# Recognition of a DsrE family protein by a minibinder

The target was a DsrE family protein from Acidithiobacillus. Its site combined helices, strands and adjoining loops, with nonpolar side chains bordered by polar and acidic ones. The structures and outcomes described here were computed, not measured, and real binding may differ.

Target sequence: MKQLIILVTTLNMENLVAITDIFDGARAASDDYHVEIILTGESGIIATLQAAENGLDVKLMYSIYESMRTAKSSGVKINICERSIEWCNLNNNKLIPEIDSIVSSQYIMERSTPDTYVVYL

Starting binder, 68 residues: GAHLSAEQMGLIFKLVGEYQQVARKNGEEVSFSLSMTAEEIKELLRKIYKVAEPEDRKAIEALIASLN

Co-folded model of the target and the binder:
Amino acid sequence: MKQLIILVTTLNMENLVAITDIFDGARAASDDYHVEIILTGESGIIATLQAAENGLDVKLMYSIYESMRTAKSSGVKINICERSIEWCNLNNNKLIPEIDSIVSSQYIMERSTPDTYVVYL
Amino acid sequence: GAHLSAEQMGLIFKLVGEYQQVARKNGEEVSFSLSMTAEEIKELLRKIYKVAEPEDRKAIEALIASLN
Repeated sequence: MKQLIILVTTLNMENLVAITDIFDGARAASDDYHVEIILTGESGIIATLQAAENGLDVKLMYSIYESMRTAKSSGVKINICERSIEWCNLNNNKLIPEIDSIVSSQYIMERSTPDTYVVYL
Repeated sequence: GAHLSAEQMGLIFKLVGEYQQVARKNGEEVSFSLSMTAEEIKELLRKIYKVAEPEDRKAIEALIASLN
């Protein structure tokens, strides 16, 4: 089965549906692909419960986390790039349990194989 | 932006992932954005259609027809 990487750079934090669509779409794609979501850039802000202190509604965050868990139950992996942690100033924050691992930019580059498709968001 | 079902979004991810490089070699830029309107997504899908394998064309046509 081929691999699909969804690189997420920014999120429209004013539009819950646009955010949950990413995870719901990844779940649907996991029928045919091994799917990995990598949070990079500004998107890492959702990887901590402290996102509410950055202007996000707690109810909205719980909806996002639920969509992440549903995608993970179908085998989707959700990782965060170490540079996103630095960009979002999360080094002293506890990551949500929905994050599977922290990955380097080298990891992302090494995944550029003939059997791997990449979608940038 | 367009309102998309999980199935529509998943198919868009698959098609963009599979065809972005092929389309680029054919002179077409294929980039998906969550802010795209339904008409912008249709334009994207038409670009993919030009280079799509026959087994994917029917799915692309159905996807275009389903967008509002």

The binder's first helix made most of the starting contacts, through A6, M9, F13, K14, V16 and E18, and a loop contributed F32 and L34. Each step edited the best binder so far, called the parent.

## Step 1. A6→L

A6, in the binder's first helix, rested against target D24. In the A6→L variant, predicted recognition of the target was far poorer than in the parent. No reliable binding arrangement emerged, perhaps because leucine was too bulky to sit so near the target helix.

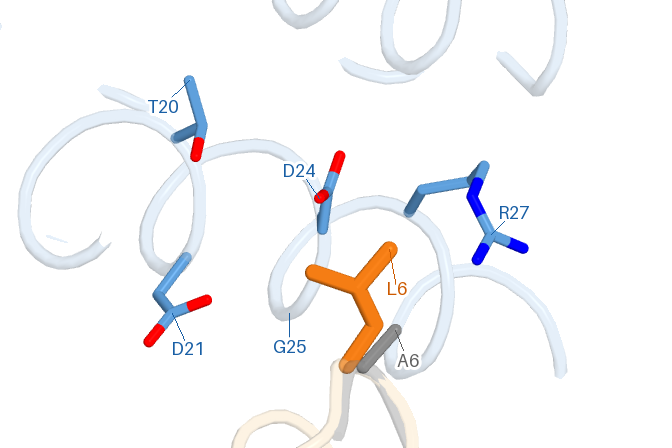
A6→L overlaid on the parent's pose near target D21, D24 and R27, with the old side chain gray, the new one orange and target residues blue. Dashes in these pictures mark polar contacts in a single prediction; some don't hold up in repeat predictions, and the text doesn't count them.

## Step 2. K14→Y/G17→F

Binder K14 formed a salt bridge with target D32 and lay against A29 and Y33, while binder G17 grazed target L4 and Y117 to V119. Placed in the parent, K14→Y/G17→F seemed highly unfavorable to predicted binding. The binder could not be positioned with confidence. Loss of the charge pair, crowding of the target strands, or both could have been responsible.

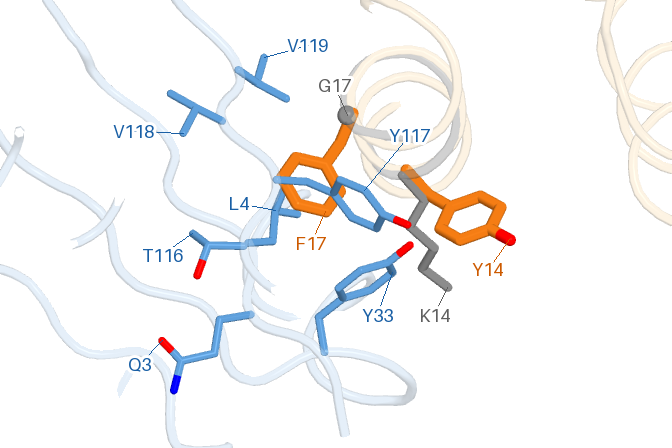
K14→Y/G17→F overlaid on the parent's pose near target L4, Y33, Y117 and V119.

## Step 3. L34→P

L34, in the binder's loop, contacted target I22. The L34→P form was predicted to grip the target more tightly, and it became the parent. Proline kept the I22 contact. Its ring restricts the backbone, so it may have steadied the loop while still supplying a nonpolar surface.

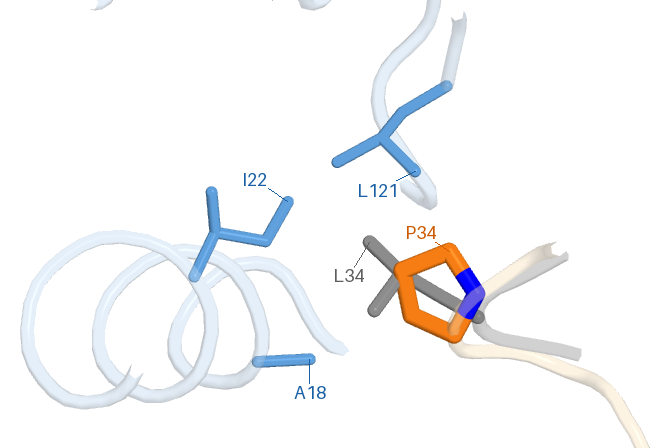
L34→P beside target A18, I22 and L121.

## Step 4. Q21→P

Binder Q21, in the first helix, had no lasting contact with the target. Following Q21→P, the modelled complex showed impaired binding. Proline made no steady contact either, although binder P34 now reached target A18. Lacking a backbone amide hydrogen, proline probably disturbed the helix.

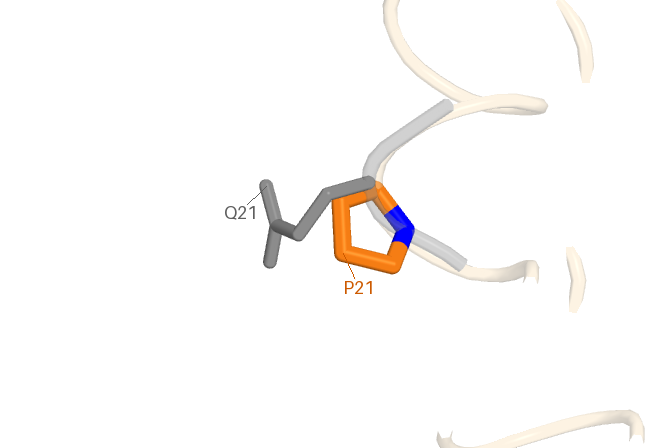
Q21→P, with no target residue near enough to draw.

## Step 5. G1→Q/K25→E

Neither G1, at the binder's amino terminus, nor K25, in its first helix, engaged the target consistently. What G1→Q/K25→E did to computed binding was improve it, and both edits were carried forward. Q1 brushed target N15, while E25 found no steady partner. The new polar contact or the altered charge may have helped, but neither edit was tried alone.

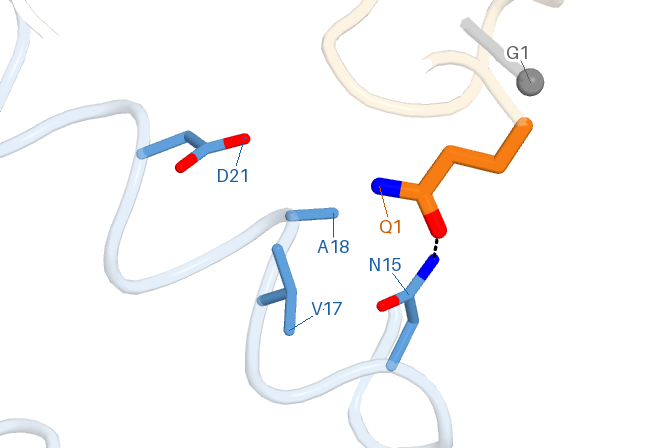
G1→Q near target N15, V17, A18 and D21.

## Step 6. Q8→D/P34→A

In this parent, helical Q8 had no regular target partner, and P34 lay against target I22 and L121. The predicted effect of Q8→D/P34→A on binding was a large reduction. The complex had no dependable geometry. Alanine may have loosened the loop, or aspartate may have weakened the helix and brought negative charge toward an acidic surface.

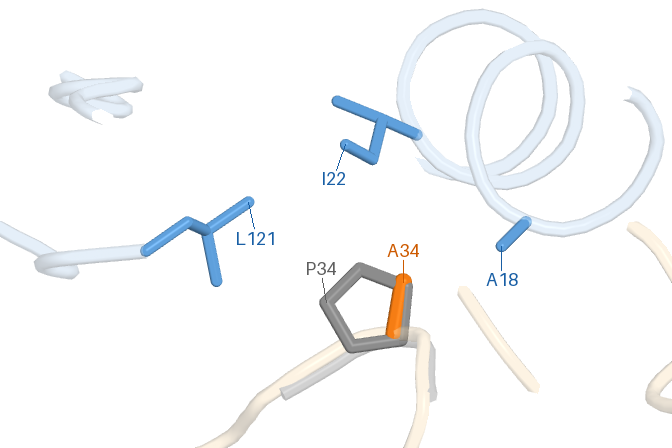
P34→A with target A18, I22 and L121.

## Step 7. E7→M/P34→V

Binder E7, in the first helix, skimmed target R27 and A28, while P34 met target I22 and L121. In the E7→M/P34→V variant, modelled recognition was much poorer than in the parent. M7 only grazed A28, and V34 contacted A18 and I22. A second setback on replacing P34 suggested that its rigidity mattered, though a lost attraction between E7 and target R27 was also plausible.

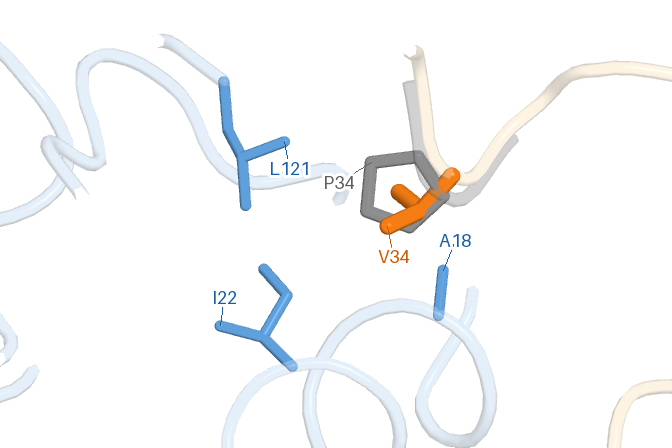
P34→V alongside target A18, I22 and L121.

## Step 8. F32→D

F32, in the binder's loop, leaned on target L121. Introduced into the parent, F32→D appeared very unfavorable to computed binding. No trustworthy placement was found. Aspartate is costly to remove from water and probably suited these nonpolar surroundings poorly; the lost ring may also have supported the binder's own fold.

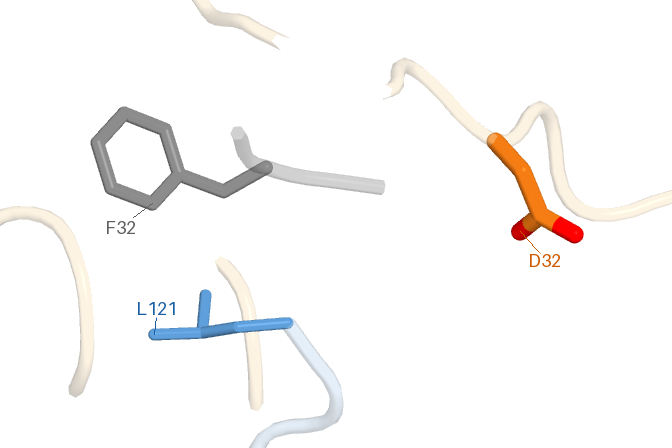
F32→D overlaid on the parent's pose beside target L121.

## Step 9. A62→K

A62, in the binder's third helix, made no persistent target contact. The A62→K form was expected to grip the target about as tightly as the parent, and it was not retained. Lysine likewise stayed out of the interface. Binder F32 lost its contact with target L121 at no evident cost.

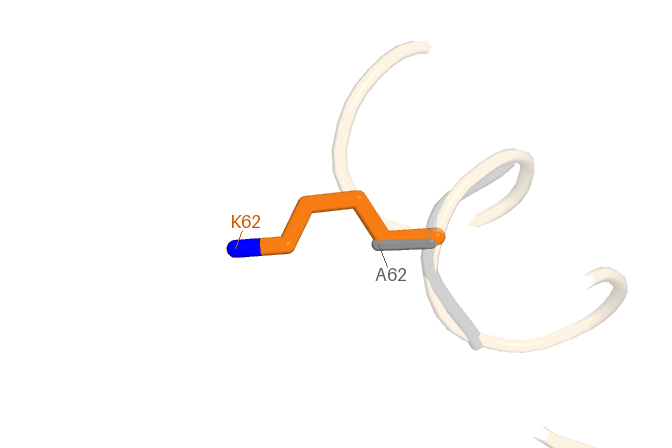
A62→K, with no target residue close enough to show.

## Step 10. Q20→L

Binder Q20, in the first helix, lightly touched target V118. Following Q20→L, the complex showed weaker predicted binding. Leucine made no steady contact at all. A polar amide may have suited this spot better, since it can hydrogen-bond with water or the backbone of a strand.

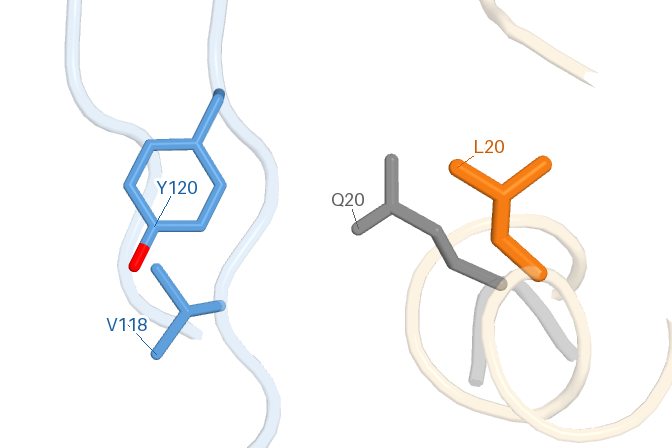
Q20→L near target V118 and Y120.

## Step 11. G17→A/S35→N

Binder G17 just reached target Y117 and V119, and loop residue S35 just reached target N12. What G17→A/S35→N did to modelled binding was reduce it. Yet A17 settled against Y117, and N35 hydrogen-bonded to target N15. These added contacts did not explain the decline.

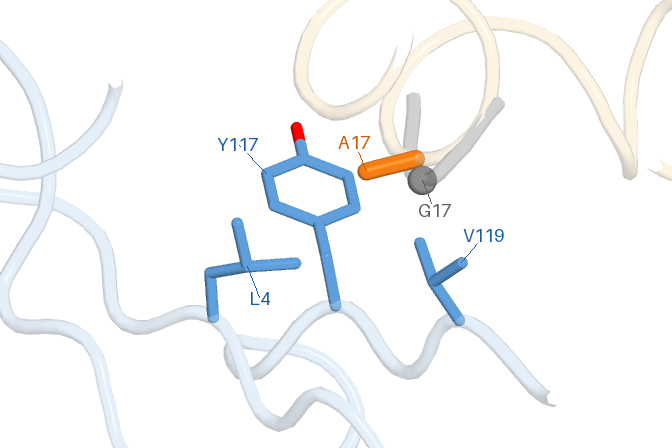
G17→A facing target L4, Y117 and V119.

## Step 12. S35→E

Binder S35 still made only a glancing contact with target N12. The predicted effect of S35→E on binding was a large improvement, and the variant became the parent. E35 lay against target N12 and hydrogen-bonded to both N12 and N15, while binder F32 parted from target L121. Glutamate's greater reach probably let its carboxylate accept hydrogen bonds from both asparagines.

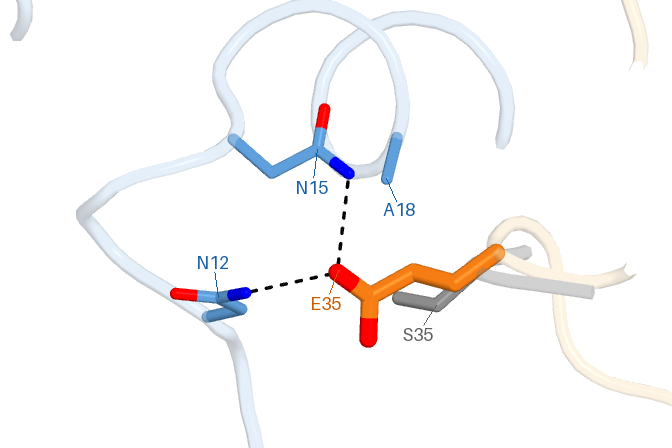
S35→E beside target N12, N15 and A18.

## Step 13. M9→Y/G17→R

In the binder's first helix, M9 lay across target D21 and G25, and G17 skimmed target L4, Y117 and V119. In the M9→Y/G17→R variant, computed recognition was far poorer than in the parent. The binder's position was left uncertain. Either a rigid ring replacing flexible methionine or a long, charged chain replacing glycine could have forced the helix away.

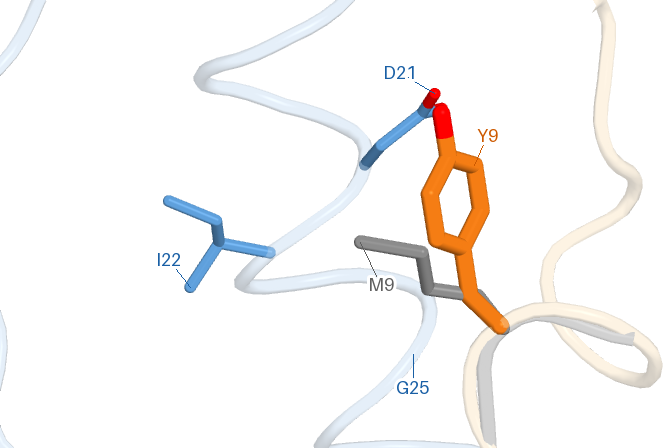
M9→Y overlaid on the parent's pose near target D21, I22 and G25.

## Step 14. Q1→P/R24→P

Binder Q1 by now hydrogen-bonded to target N15, whereas R24, in the first helix, had no stable target contact. Placed in the parent, Q1→P/R24→P seemed unfavorable to predicted binding. Neither proline engaged the target. Target N15 lost its bonds to both Q1 and E35, and binder E18 no longer nestled against target Y33. New hydrogen bonds from binder Q21 to the backbone of target T113, P114 and T116 evidently did not compensate. Proline may have distorted the helix.

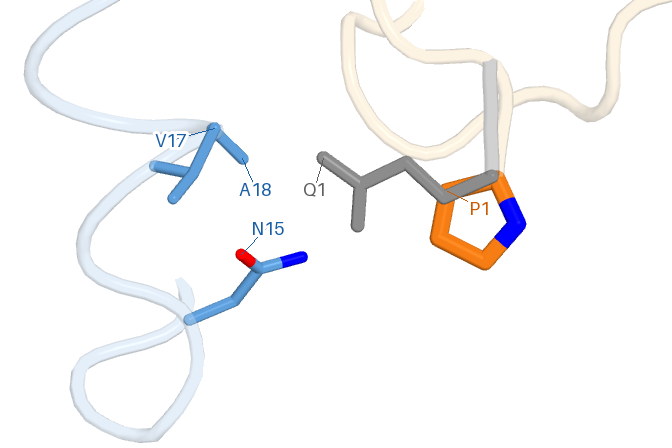
Q1→P near target N15, V17 and A18.

## Step 15. G17→A

Binder G17, lightly touching target L4, Y117 and V119, was now edited alone. The G17→A form was predicted to grip the target much less tightly. A17 pressed against Y117, and binder Q20 gained a hydrogen bond to the backbone of target V118. Despite these contacts, even a methyl group may have kept the helix from seating well against the strands.

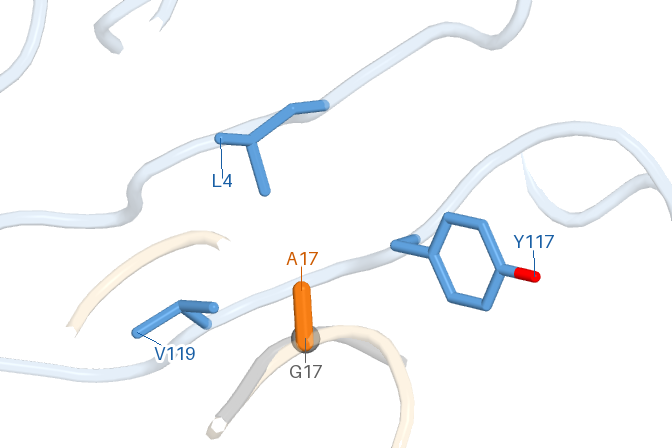
G17→A with target L4, Y117 and V119.

## Step 16. Q1→L/K14→Y

Binder Q1 hydrogen-bonded to target N15, and binder K14 lay against target A29 and Y33 while pairing with D32. Following Q1→L/K14→Y, the modelled complex showed severely impaired binding. No convincing arrangement emerged. As in step 2, loss of the salt bridge was a likely contributor, but K14→Y was again not isolated.

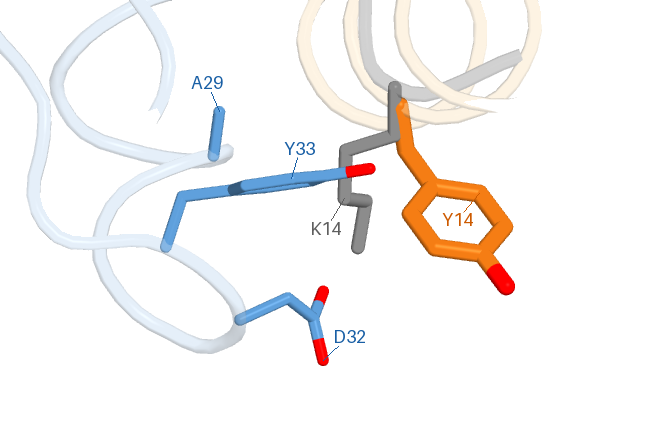
K14→Y beside target A29, D32 and Y33.

## Step 17. F13→M/E35→L

From the binder's first helix, F13 contacted target I6, I22, G25, A26 and L121, while binder E35 bonded to target N12 and N15. What F13→M/E35→L did to predicted binding was essentially nothing, and the parent was kept. M13 retained I6, G25 and L121, and L35 rested on N15, but the hydrogen bonds from positions 1 and 35 disappeared. Binder Q20 bonded to the backbone of target V118, and F32 regained target L121, so gains may have offset losses.

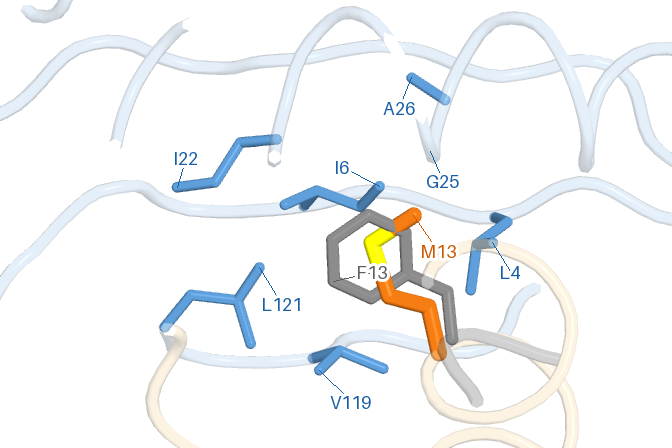
F13→M among target I6, I22, G25, A26 and L121.

## Step 18. E35→V

Binder E35 linked target N12 and N15 through hydrogen bonds. The computed effect of E35→V on binding, judged against the parent, was a large reduction. V35 touched N15 without those bonds, and binder F32 returned to target L121. The lost bonds probably mattered, yet leucine had also lacked them in step 17. Either F13→M had compensated there, or valine's branching near the backbone suited the loop less well.

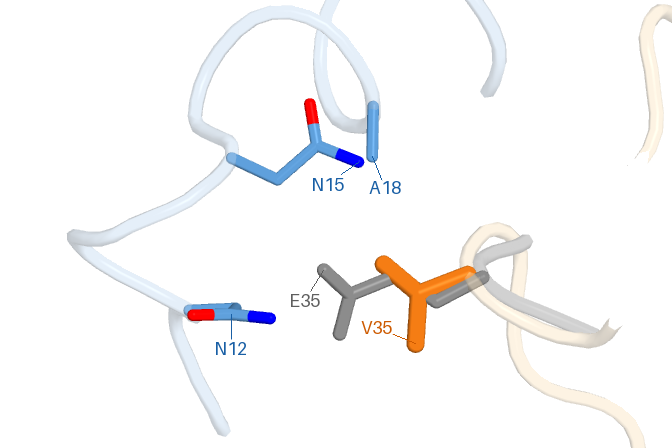
E35→V near target N12, N15 and A18.

## The resulting design

The best design was the one from step 12. It carried G1→Q/K25→E/L34→P/S35→E and was predicted to bind far better than the starting binder, with a confidently modelled interface.

Final sequence: QAHLSAEQMGLIFKLVGEYQQVARENGEEVSFSPEMTAEEIKELLRKIYKVAEPEDRKAIEALIASLN

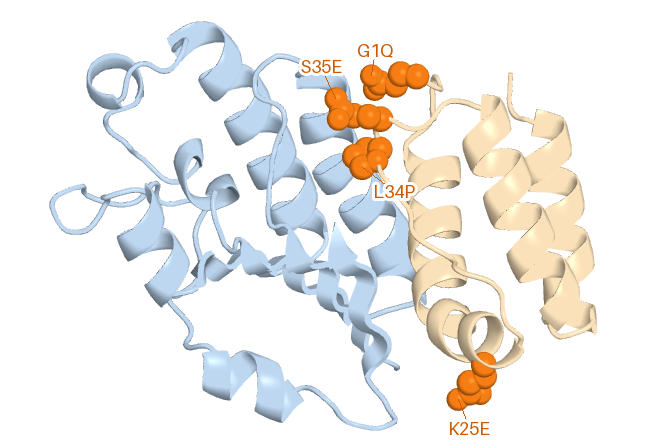
The whole final complex, with the target pale blue, the binder pale orange and side chains that differ from the start as orange spheres.

## What this target wants from a binder

The predictions favored a closely fitting first helix. Its nonpolar face placed M9 on target D21 and G25, F13 among target I6, I22 and L121, and V16 on target V119. Methionine was tolerated at position 13, at least alongside E35→L. At the polar margin, binder K14 paired with target D32, and E18 hydrogen-bonded to target Y33. Small residues were preferred where the helix ran close to the target: alanine at 6 and glycine at 17.

In the binder's loop, the predictions favored proline at 34, against target A18 and I22, and above all glutamate at 35, within hydrogen-bonding reach of target N12 and N15. Glutamine at 1 also reached N15, though its benefit was not separated from that of K25→E.

They disfavored added bulk at binder positions 6 and 17, proline within the first helix, leucine at 20, aspartate at 32 and valine at 35. Extra contacts alone were a poor guide, since several variants gained them while their predicted binding fell.